The binder covered a mixed surface on a Costars family protein from flowering plants (Mesangiospermae): a helix rich in basic side chains, a neighbouring loop of acidic and hydrophobic residues, and a small patch near the N-terminus. Structures and outcomes alike were computed, not measured, with each effect resting on a score for the predicted interface.

Target sequence: MNVEEEVGKLKEEIQRLGQQQPDGSYKVKFGVLFNDDRCANIFEALVGTLRAAKKRKFVTYDGELLLQGVHDNVEITLLPPVVAAA

Starting antibody Fv: VH: EVQLQESGAELMKPGASVKISCKATGYTFTLYYTEWIKQRPGHSLEWIGEIFVKLNDIYYNEKVKGKVTFTADASSNTAYMQLSSLTSEDSAVYYCARNSPDGLYWGQGTTLTVSS VL: DIELTQSPATLSVTPGDSVSLSCRASQSISSFLHWYQQKSHESPRLLIKYASESVSGIPSRFSGSGSGTDFTLSINSVETEDFGVYFCQQADSLPLTFGGGTKLDIK

Predicted complex (target, then binder):
Amino acid sequence: MNVEEEVGKLKEEIQRLGQQQPDGSYKVKFGVLFNDDRCANIFEALVGTLRAAKKRKFVTYDGELLLQGVHDNVEITLLPPVVAAA
Amino acid sequence: EVQLQESGAELMKPGASVKISCKATGYTFTLYYTEWIKQRPGHSLEWIGEIFVKLNDIYYNEKVKGKVTFTADASSNTAYMQLSSLTSEDSAVYYCARNSPDGLYWGQGTTLTVSS
Amino acid sequence: DIELTQSPATLSVTPGDSVSLSCRASQSISSFLHWYQQKSHESPRLLIKYASESVSGIPSRFSGSGSGTDFTLSINSVETEDFGVYFCQQADSLPLTFGGGTKLDIK
Repeated sequence: MNVEEEVGKLKEEIQRLGQQQPDGSYKVKFGVLFNDDRCANIFEALVGTLRAAKKRKFVTYDGELLLQGVHDNVEITLLPPVVAAA
Repeated sequence: EVQLQESGAELMKPGASVKISCKATGYTFTLYYTEWIKQRPGHSLEWIGEIFVKLNDIYYNEKVKGKVTFTADASSNTAYMQLSSLTSEDSAVYYCARNSPDGLYWGQGTTLTVSS
Repeated sequence: DIELTQSPATLSVTPGDSVSLSCRASQSISSFLHWYQQKSHESPRLLIKYASESVSGIPSRFSGSGSGTDFTLSINSVETEDFGVYFCQQADSLPLTFGGGTKLDIK
């Protein structure tokens, strides 16, 4: 089981396909991730990996398990790294 | 075709432990969340929690912490739920279900009766 | 936890009637709501996903509508095979939660 590696790859792909925001986060639509050929080769279960990342607070988005075709426009936000508390 | 086959009915004494199995066929078991749900007469359905075997992602409803343990055997495509310290409040039908973007696909249920 | 309130608790109808079953969420769940049918001594069966999306193998007389907090399952021209209990389930956030159900009785 290699959850840290899979979430790490997810972060990289969101950074590659998404747009960086002023706060350092990245935003990408679910459909963009799901339909990307590179993501299709990396992630056997992209929707499950997204849910695991959401539970670990690396990403946020509406819902839990997203359906291709129906939720293509749901926006995935990759949160910036948590910095040490002031 | 998707099928989840649960183990047979159980009659247990208070204070015992029981392990319910859920064998999956017709899909790649390790790539989907398996949910566990409790159904008691006169009560709403209660979500117990879930397991995602590929990432070893396990989550329990806070209301059942300390009562349940999830395990799985990827080689036999089987999920397990162990209930400990049984009481009459644990008497229910327990479902496993495959969760996917298409909602839940349910097993046939396992009836647990806890009787002194 | 998101509470789902279903109404009515029981609905008695004559075959051929059209009915609507209500599910209300305690906060917005967008369209992340599923409907299930459970007949006596059976496990639940998915009828409608994501508030209004059809499910393969489900008769077209079943339809869903709504978003946000108010959702409706409609059965056009109820048949005798439709009696049972109908549950809504939210799929917006953990913990997953279910409505208390509506029992559809054939008059």

Numbering runs sequentially along each chain. Binder residues are marked HC (heavy chain) or LC (light chain), and unmarked residues belong to the target. Each trial was compared with the parent, the best design up to that point.

The predicted affinity of the LC F32→Y variant came out about even with the parent's. In CDR-L1, the phenylalanine lay against D62, G63, L66 and H71. Tyrosine kept these contacts and added a hydrogen bond to the D62 backbone, whose value may have been offset by stripping water from the hydroxyl. The swap was not kept.

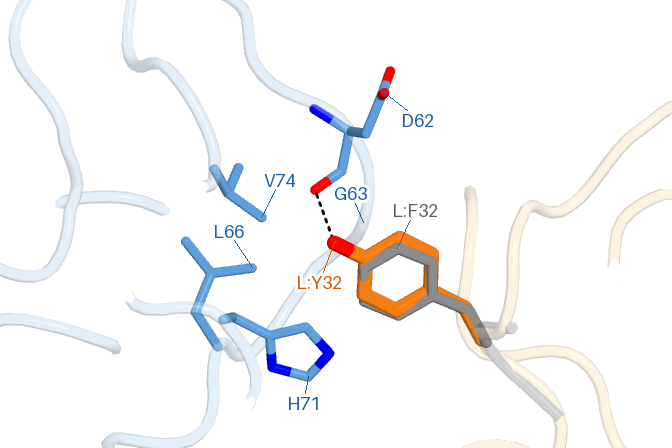
LC F32→Y beside D62, G63, L66 and H71, with the old side chain gray, the new one orange and target residues blue. Throughout, dashed lines are the polar contacts of just the one model drawn; the discussion ignores those that don't recur across predictions.

HC Y59→W + HC D102→N probably made a better binder, by the prediction. Tryptophan in CDR-H2 rested on K55 as tyrosine had, and HC Y33 gained contact with that lysine. In CDR-H3, asparagine only grazed L67, like the aspartate before it. Either a broader ring against the lysine or a lost charge near the leucine could have helped. Both swaps entered the parent.

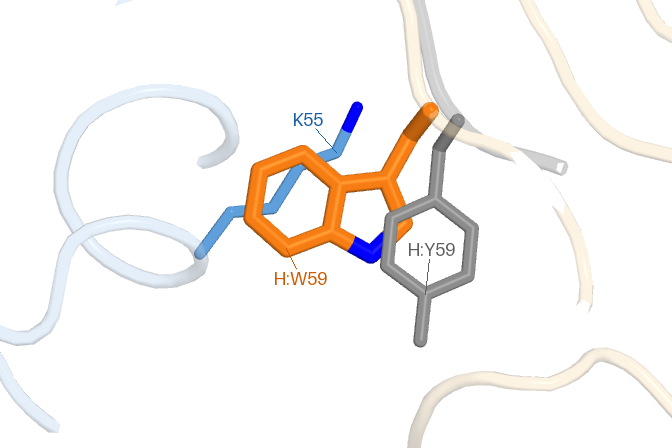
HC Y59→W near K55.

For LC A91→H + LC S93→Q, the prediction was reduced binding. In CDR-L3, LC 91 retained its backbone hydrogen bond with E64, and LC 93 still only brushed that residue. The larger side chains added no contact, though the reason for the decline was unclear.

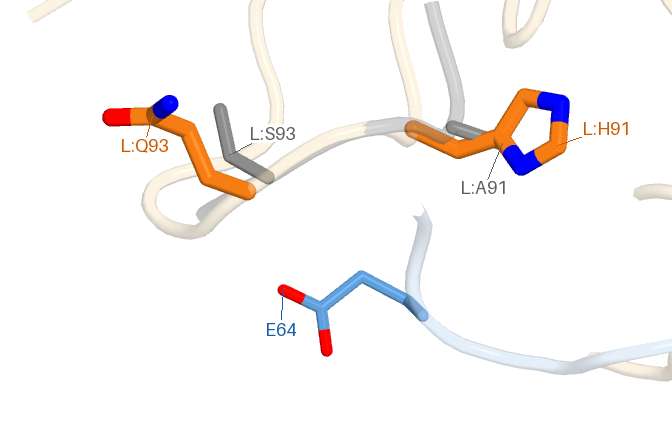
LC A91→H + LC S93→Q near E64.

When HC E50→I was introduced, predicted binding fell sharply. This CDR-H2 glutamate had formed salt bridges with R51 and K55 on the helix, and the variant could not be placed on the target with confidence. Isoleucine presumably left those positive charges poorly compensated.

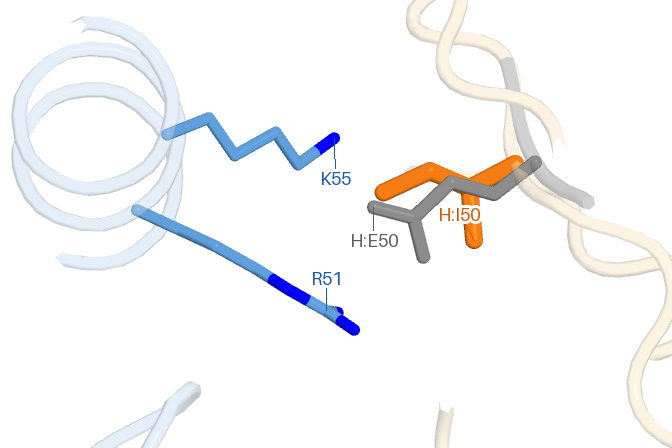
HC E50→I near R51 and K55, with the variant overlaid on the parent's pose.

HC L31→Y amounted to a predicted setback. The CDR-H1 leucine had leaned on E44, and tyrosine both kept that contact and hydrogen-bonded to it. The contacts did not explain the loss, but they showed that an added hydrogen bond need not be a gain.

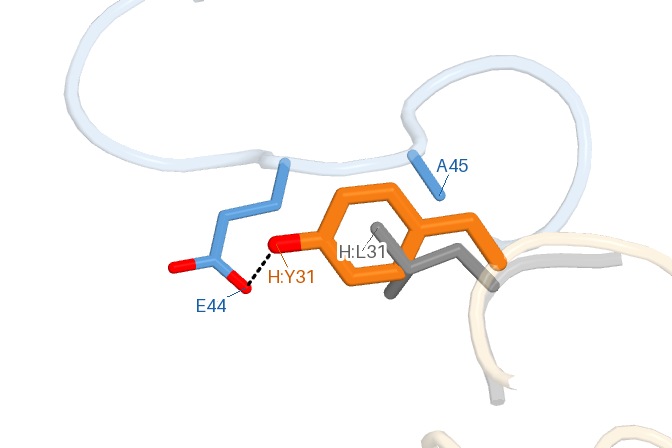
HC L31→Y beside E44 and A45.

The computed affinity of HC E35→R came out far behind the parent's. The CDR-H1 glutamate had formed a salt bridge with R51, and no reliable pose emerged after the swap. A long, positive side chain probably repelled the target's arginine and may also have crowded it.

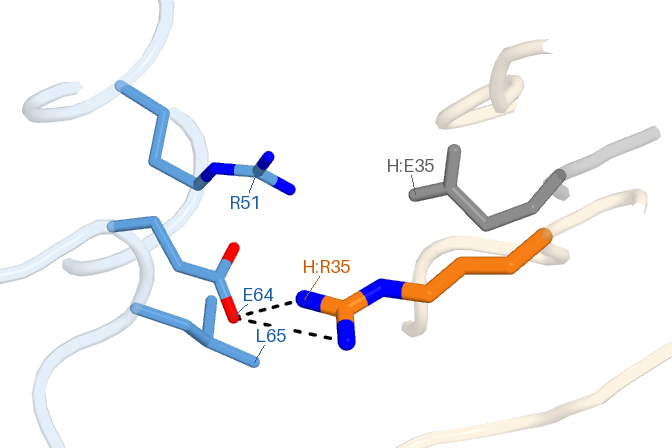
HC E35→R near R51, E64 and L65.

HC E35→Y + HC N99→Y was predicted to be a much worse binder. The pair removed the same salt-bridging glutamate and put a ring where the CDR-H3 asparagine had touched L65. The binding pose was again uncertain, so lost charge and added bulk could not be told apart.

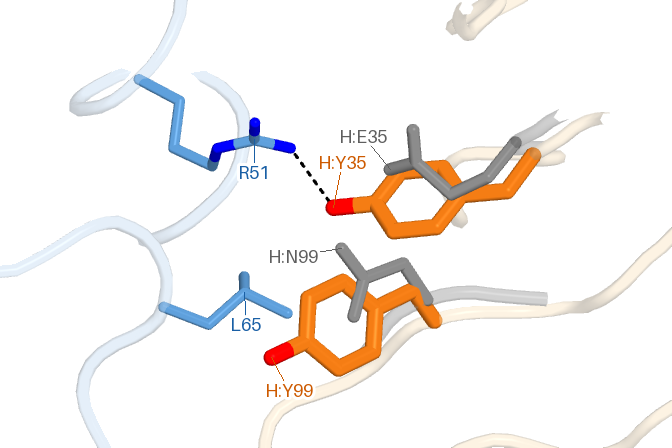
HC E35→Y + HC N99→Y near R51 and L65.

The prediction for LC A91→S + LC D92→L was weaker binding. Serine preserved the backbone bond with E64. Leucine packed against D62 and bonded to the G63 backbone through its own main chain, where aspartate had also made a hydrogen bond. HC Y33 lost contact with K55. This trial alone could not assign the cost to either swap.

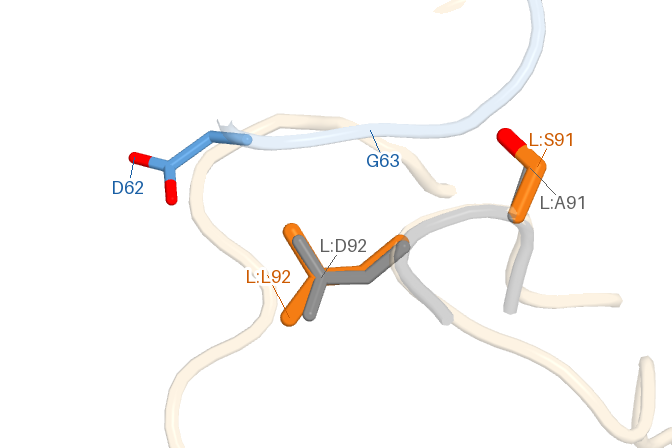
LC A91→S + LC D92→L near D62 and G63.

With HC P101→D in the parent, modelled binding declined. The CDR-H3 proline had nestled against L65, L66 and L67, whereas aspartate reached only L67, and HC Y33 also lost L65. A charged side chain was likely a poor match for this run of leucines, and the loop may have missed proline's rigidity.

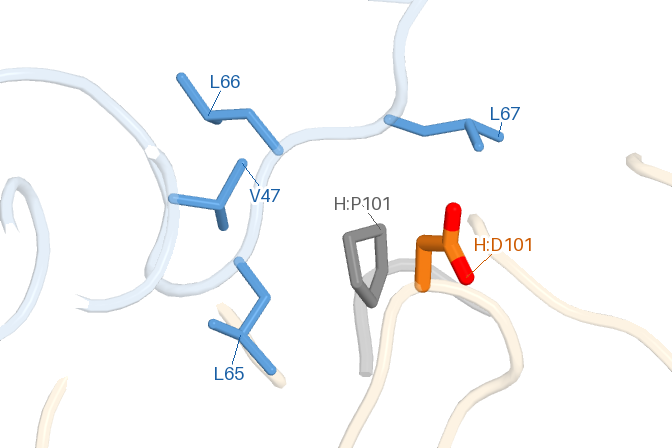
HC P101→D among V47, L65, L66 and L67.

LC A91→S on its own was a setback in the prediction. The backbone bond with E64 survived, and HC W59 even gained contact with R56, so the contacts offered no explanation. Serine could thus have accounted for the decline seen when it was paired with LC D92→L.

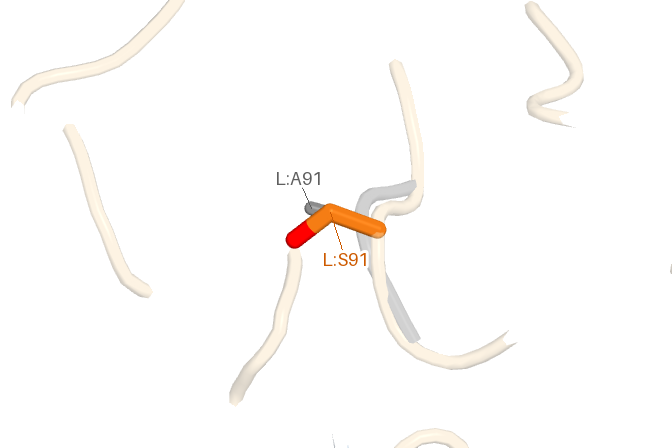
LC A91→S, with no target residue close enough to be drawn.

In predicted affinity, LC F32→K trailed the parent. Lysine formed a salt bridge with D62 but gave up L66 and H71. Although HC F52 gained A45, LC Y50 lost L67, and LC A91 and LC D92 lost their hydrogen bonds to the target loop. Since tyrosine had been tolerated here, an aromatic ring seemed to seat the light chain better than a charge pair did.

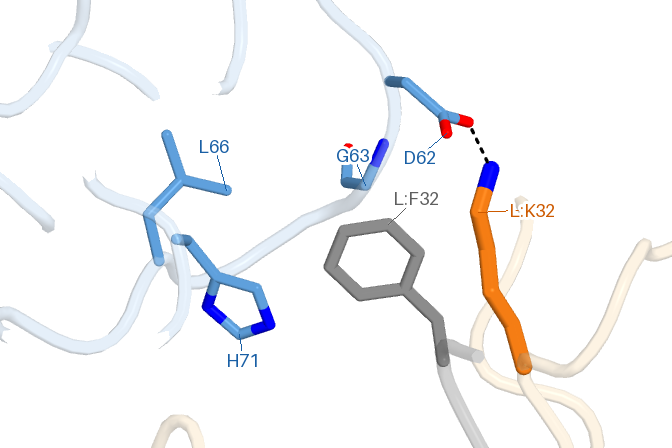
LC F32→K beside D62, G63, L66 and H71.

LC E53→L was modelled as a probably better binder. The CDR-L2 glutamate had made only glancing contact with V70, while leucine packed against it. Giving the valine a nonpolar partner plausibly extended the hydrophobic contact, and the swap was carried forward.

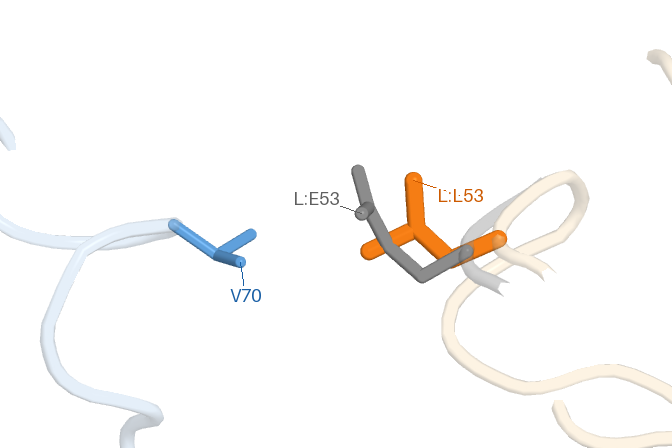
LC E53→L beside V70.

HC E35→N was predicted to reduce binding. Asparagine made no persistent contact in place of the R51 salt bridge. HC Y33 lost its hold on G48 and HC L31 lost A45, though HC K54 gained a salt bridge with E6. Because even a small, neutral replacement fell short, the acid itself appeared to matter.

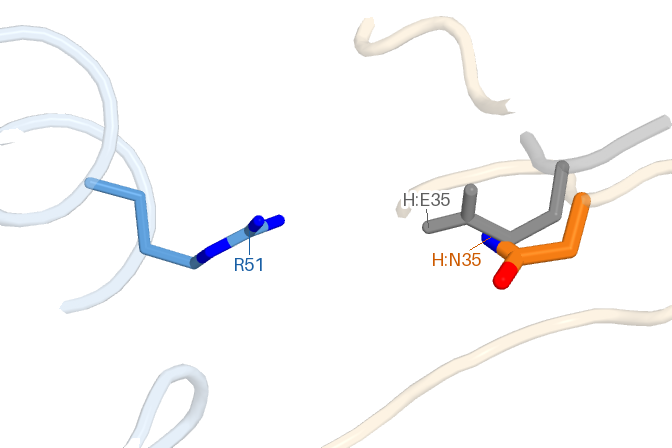
HC E35→N near R51.

When LC D92→N was introduced, predicted binding held roughly steady. In the parent, this CDR-L3 aspartate only skimmed K54, D62, G63 and E64. Asparagine hydrogen-bonded to the G63 backbone and, through its own backbone, to K54, while HC L31 lost A45. The charge here seemed dispensable, but the parent stayed unchanged.

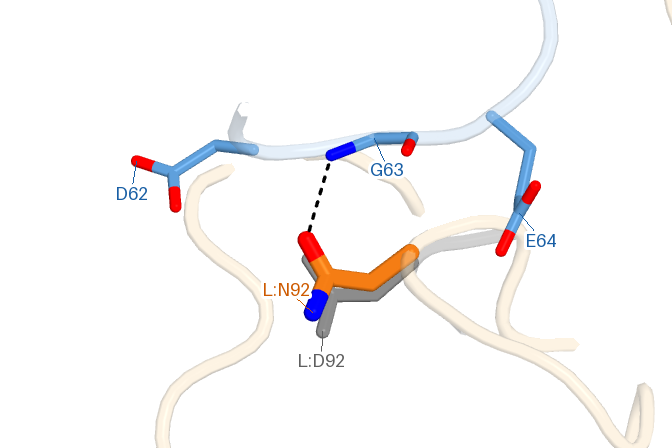
LC D92→N near D62, G63 and E64.

The computed verdict on HC Y33→D was a setback. The CDR-H1 tyrosine had hydrogen-bonded to the G48 backbone and lain across G48, R51, K55 and L65. Aspartate offered only a salt bridge with R51, and HC P101 lost L65. With acids already serving that arginine, another was probably worth less than a ring spanning helix and loop.

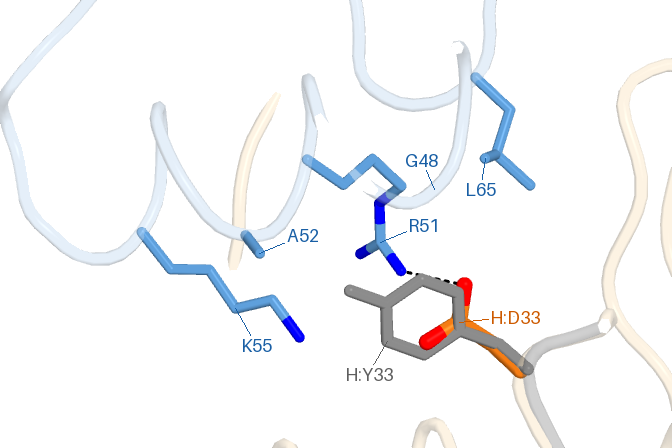
HC Y33→D among G48, R51, A52, K55 and L65.

The expected affinity of HC D57→F came out below the parent's. The CDR-H2 aspartate had formed salt bridges with K55 and R56. Phenylalanine packed on V3 and K55 instead, and HC Y33 lost K55. The new packing apparently did not repay the lost charge pairing.

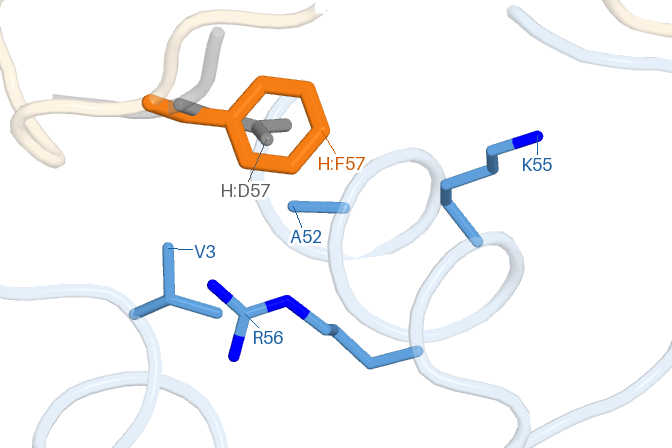
HC D57→F near V3, A52, K55 and R56.

LC P95→L probably gave a better binder, according to the model. Neither side chain kept up any contact with the target, so the effect was presumably indirect, perhaps through the shape of CDR-L3. The swap joined the parent.

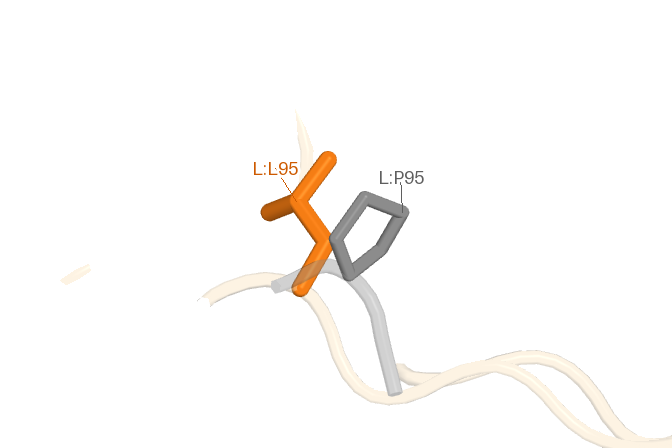
LC P95→L, with no target residue within drawing distance.

For LC L94→P, the prediction was enhanced binding. Leucine had touched K55 and made a backbone hydrogen bond to E64. Proline lost that bond but made one from its backbone to R51, and packed against R51, K54 and K55. HC D57 gained V3, while HC Y33 lost L65. The compact ring may have settled CDR-L3 against the helix. This swap, tested only with leucine at LC 95, was kept.

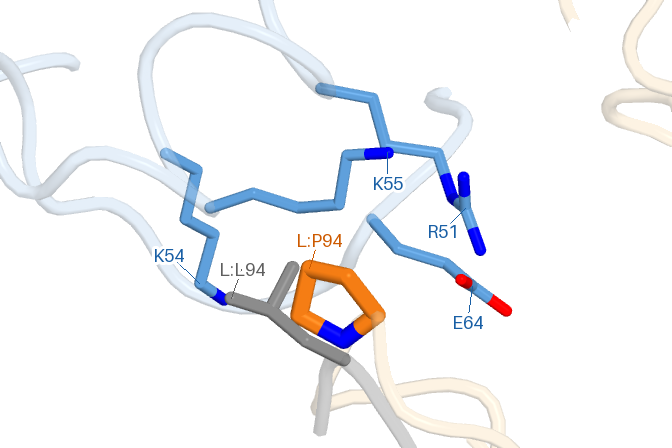
LC L94→P beside R51, K54, K55 and E64.

The best design carried HC Y59→W + HC D102→N + LC E53→L + LC L94→P + LC P95→L. It was predicted to bind far better than the start, with a confidently modelled interface.

Final sequence: VH: EVQLQESGAELMKPGASVKISCKATGYTFTLYYTEWIKQRPGHSLEWIGEIFVKLNDIWYNEKVKGKVTFTADASSNTAYMQLSSLTSEDSAVYYCARNSPNGLYWGQGTTLTVSS VL: DIELTQSPATLSVTPGDSVSLSCRASQSISSFLHWYQQKSHESPRLLIKYASLSVSGIPSRFSGSGSGTDFTLSINSVETEDFGVYFCQQADSPLLTFGGGTKLDIK

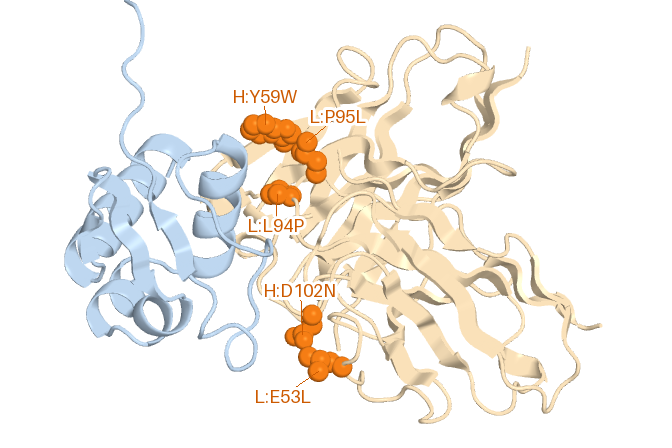
The final complex, with the target pale blue, the binder pale orange and side chains that differ from the start as orange spheres.

On this target, the predictions favored acids facing the basic helix: HC E35 for R51, HC E50 for R51 and K55, and HC D57 for K55 and R56. They favored aromatic rings at HC 33, across the helix, and at LC 32, against the loop. The leucines L65 to L67 suited proline at HC 101, and V70 suited leucine at LC 53. CDR-L3 did best with alanine at LC 91, proline at LC 94 and leucine at LC 95, while tryptophan at HC 59 and asparagine at HC 102 were supported only as a pair. The predictions argued against removing or reversing the helix-facing acids, placing charge against the hydrophobic patch, enlarging HC L31 to tyrosine, and trading a well-packed ring for a salt bridge.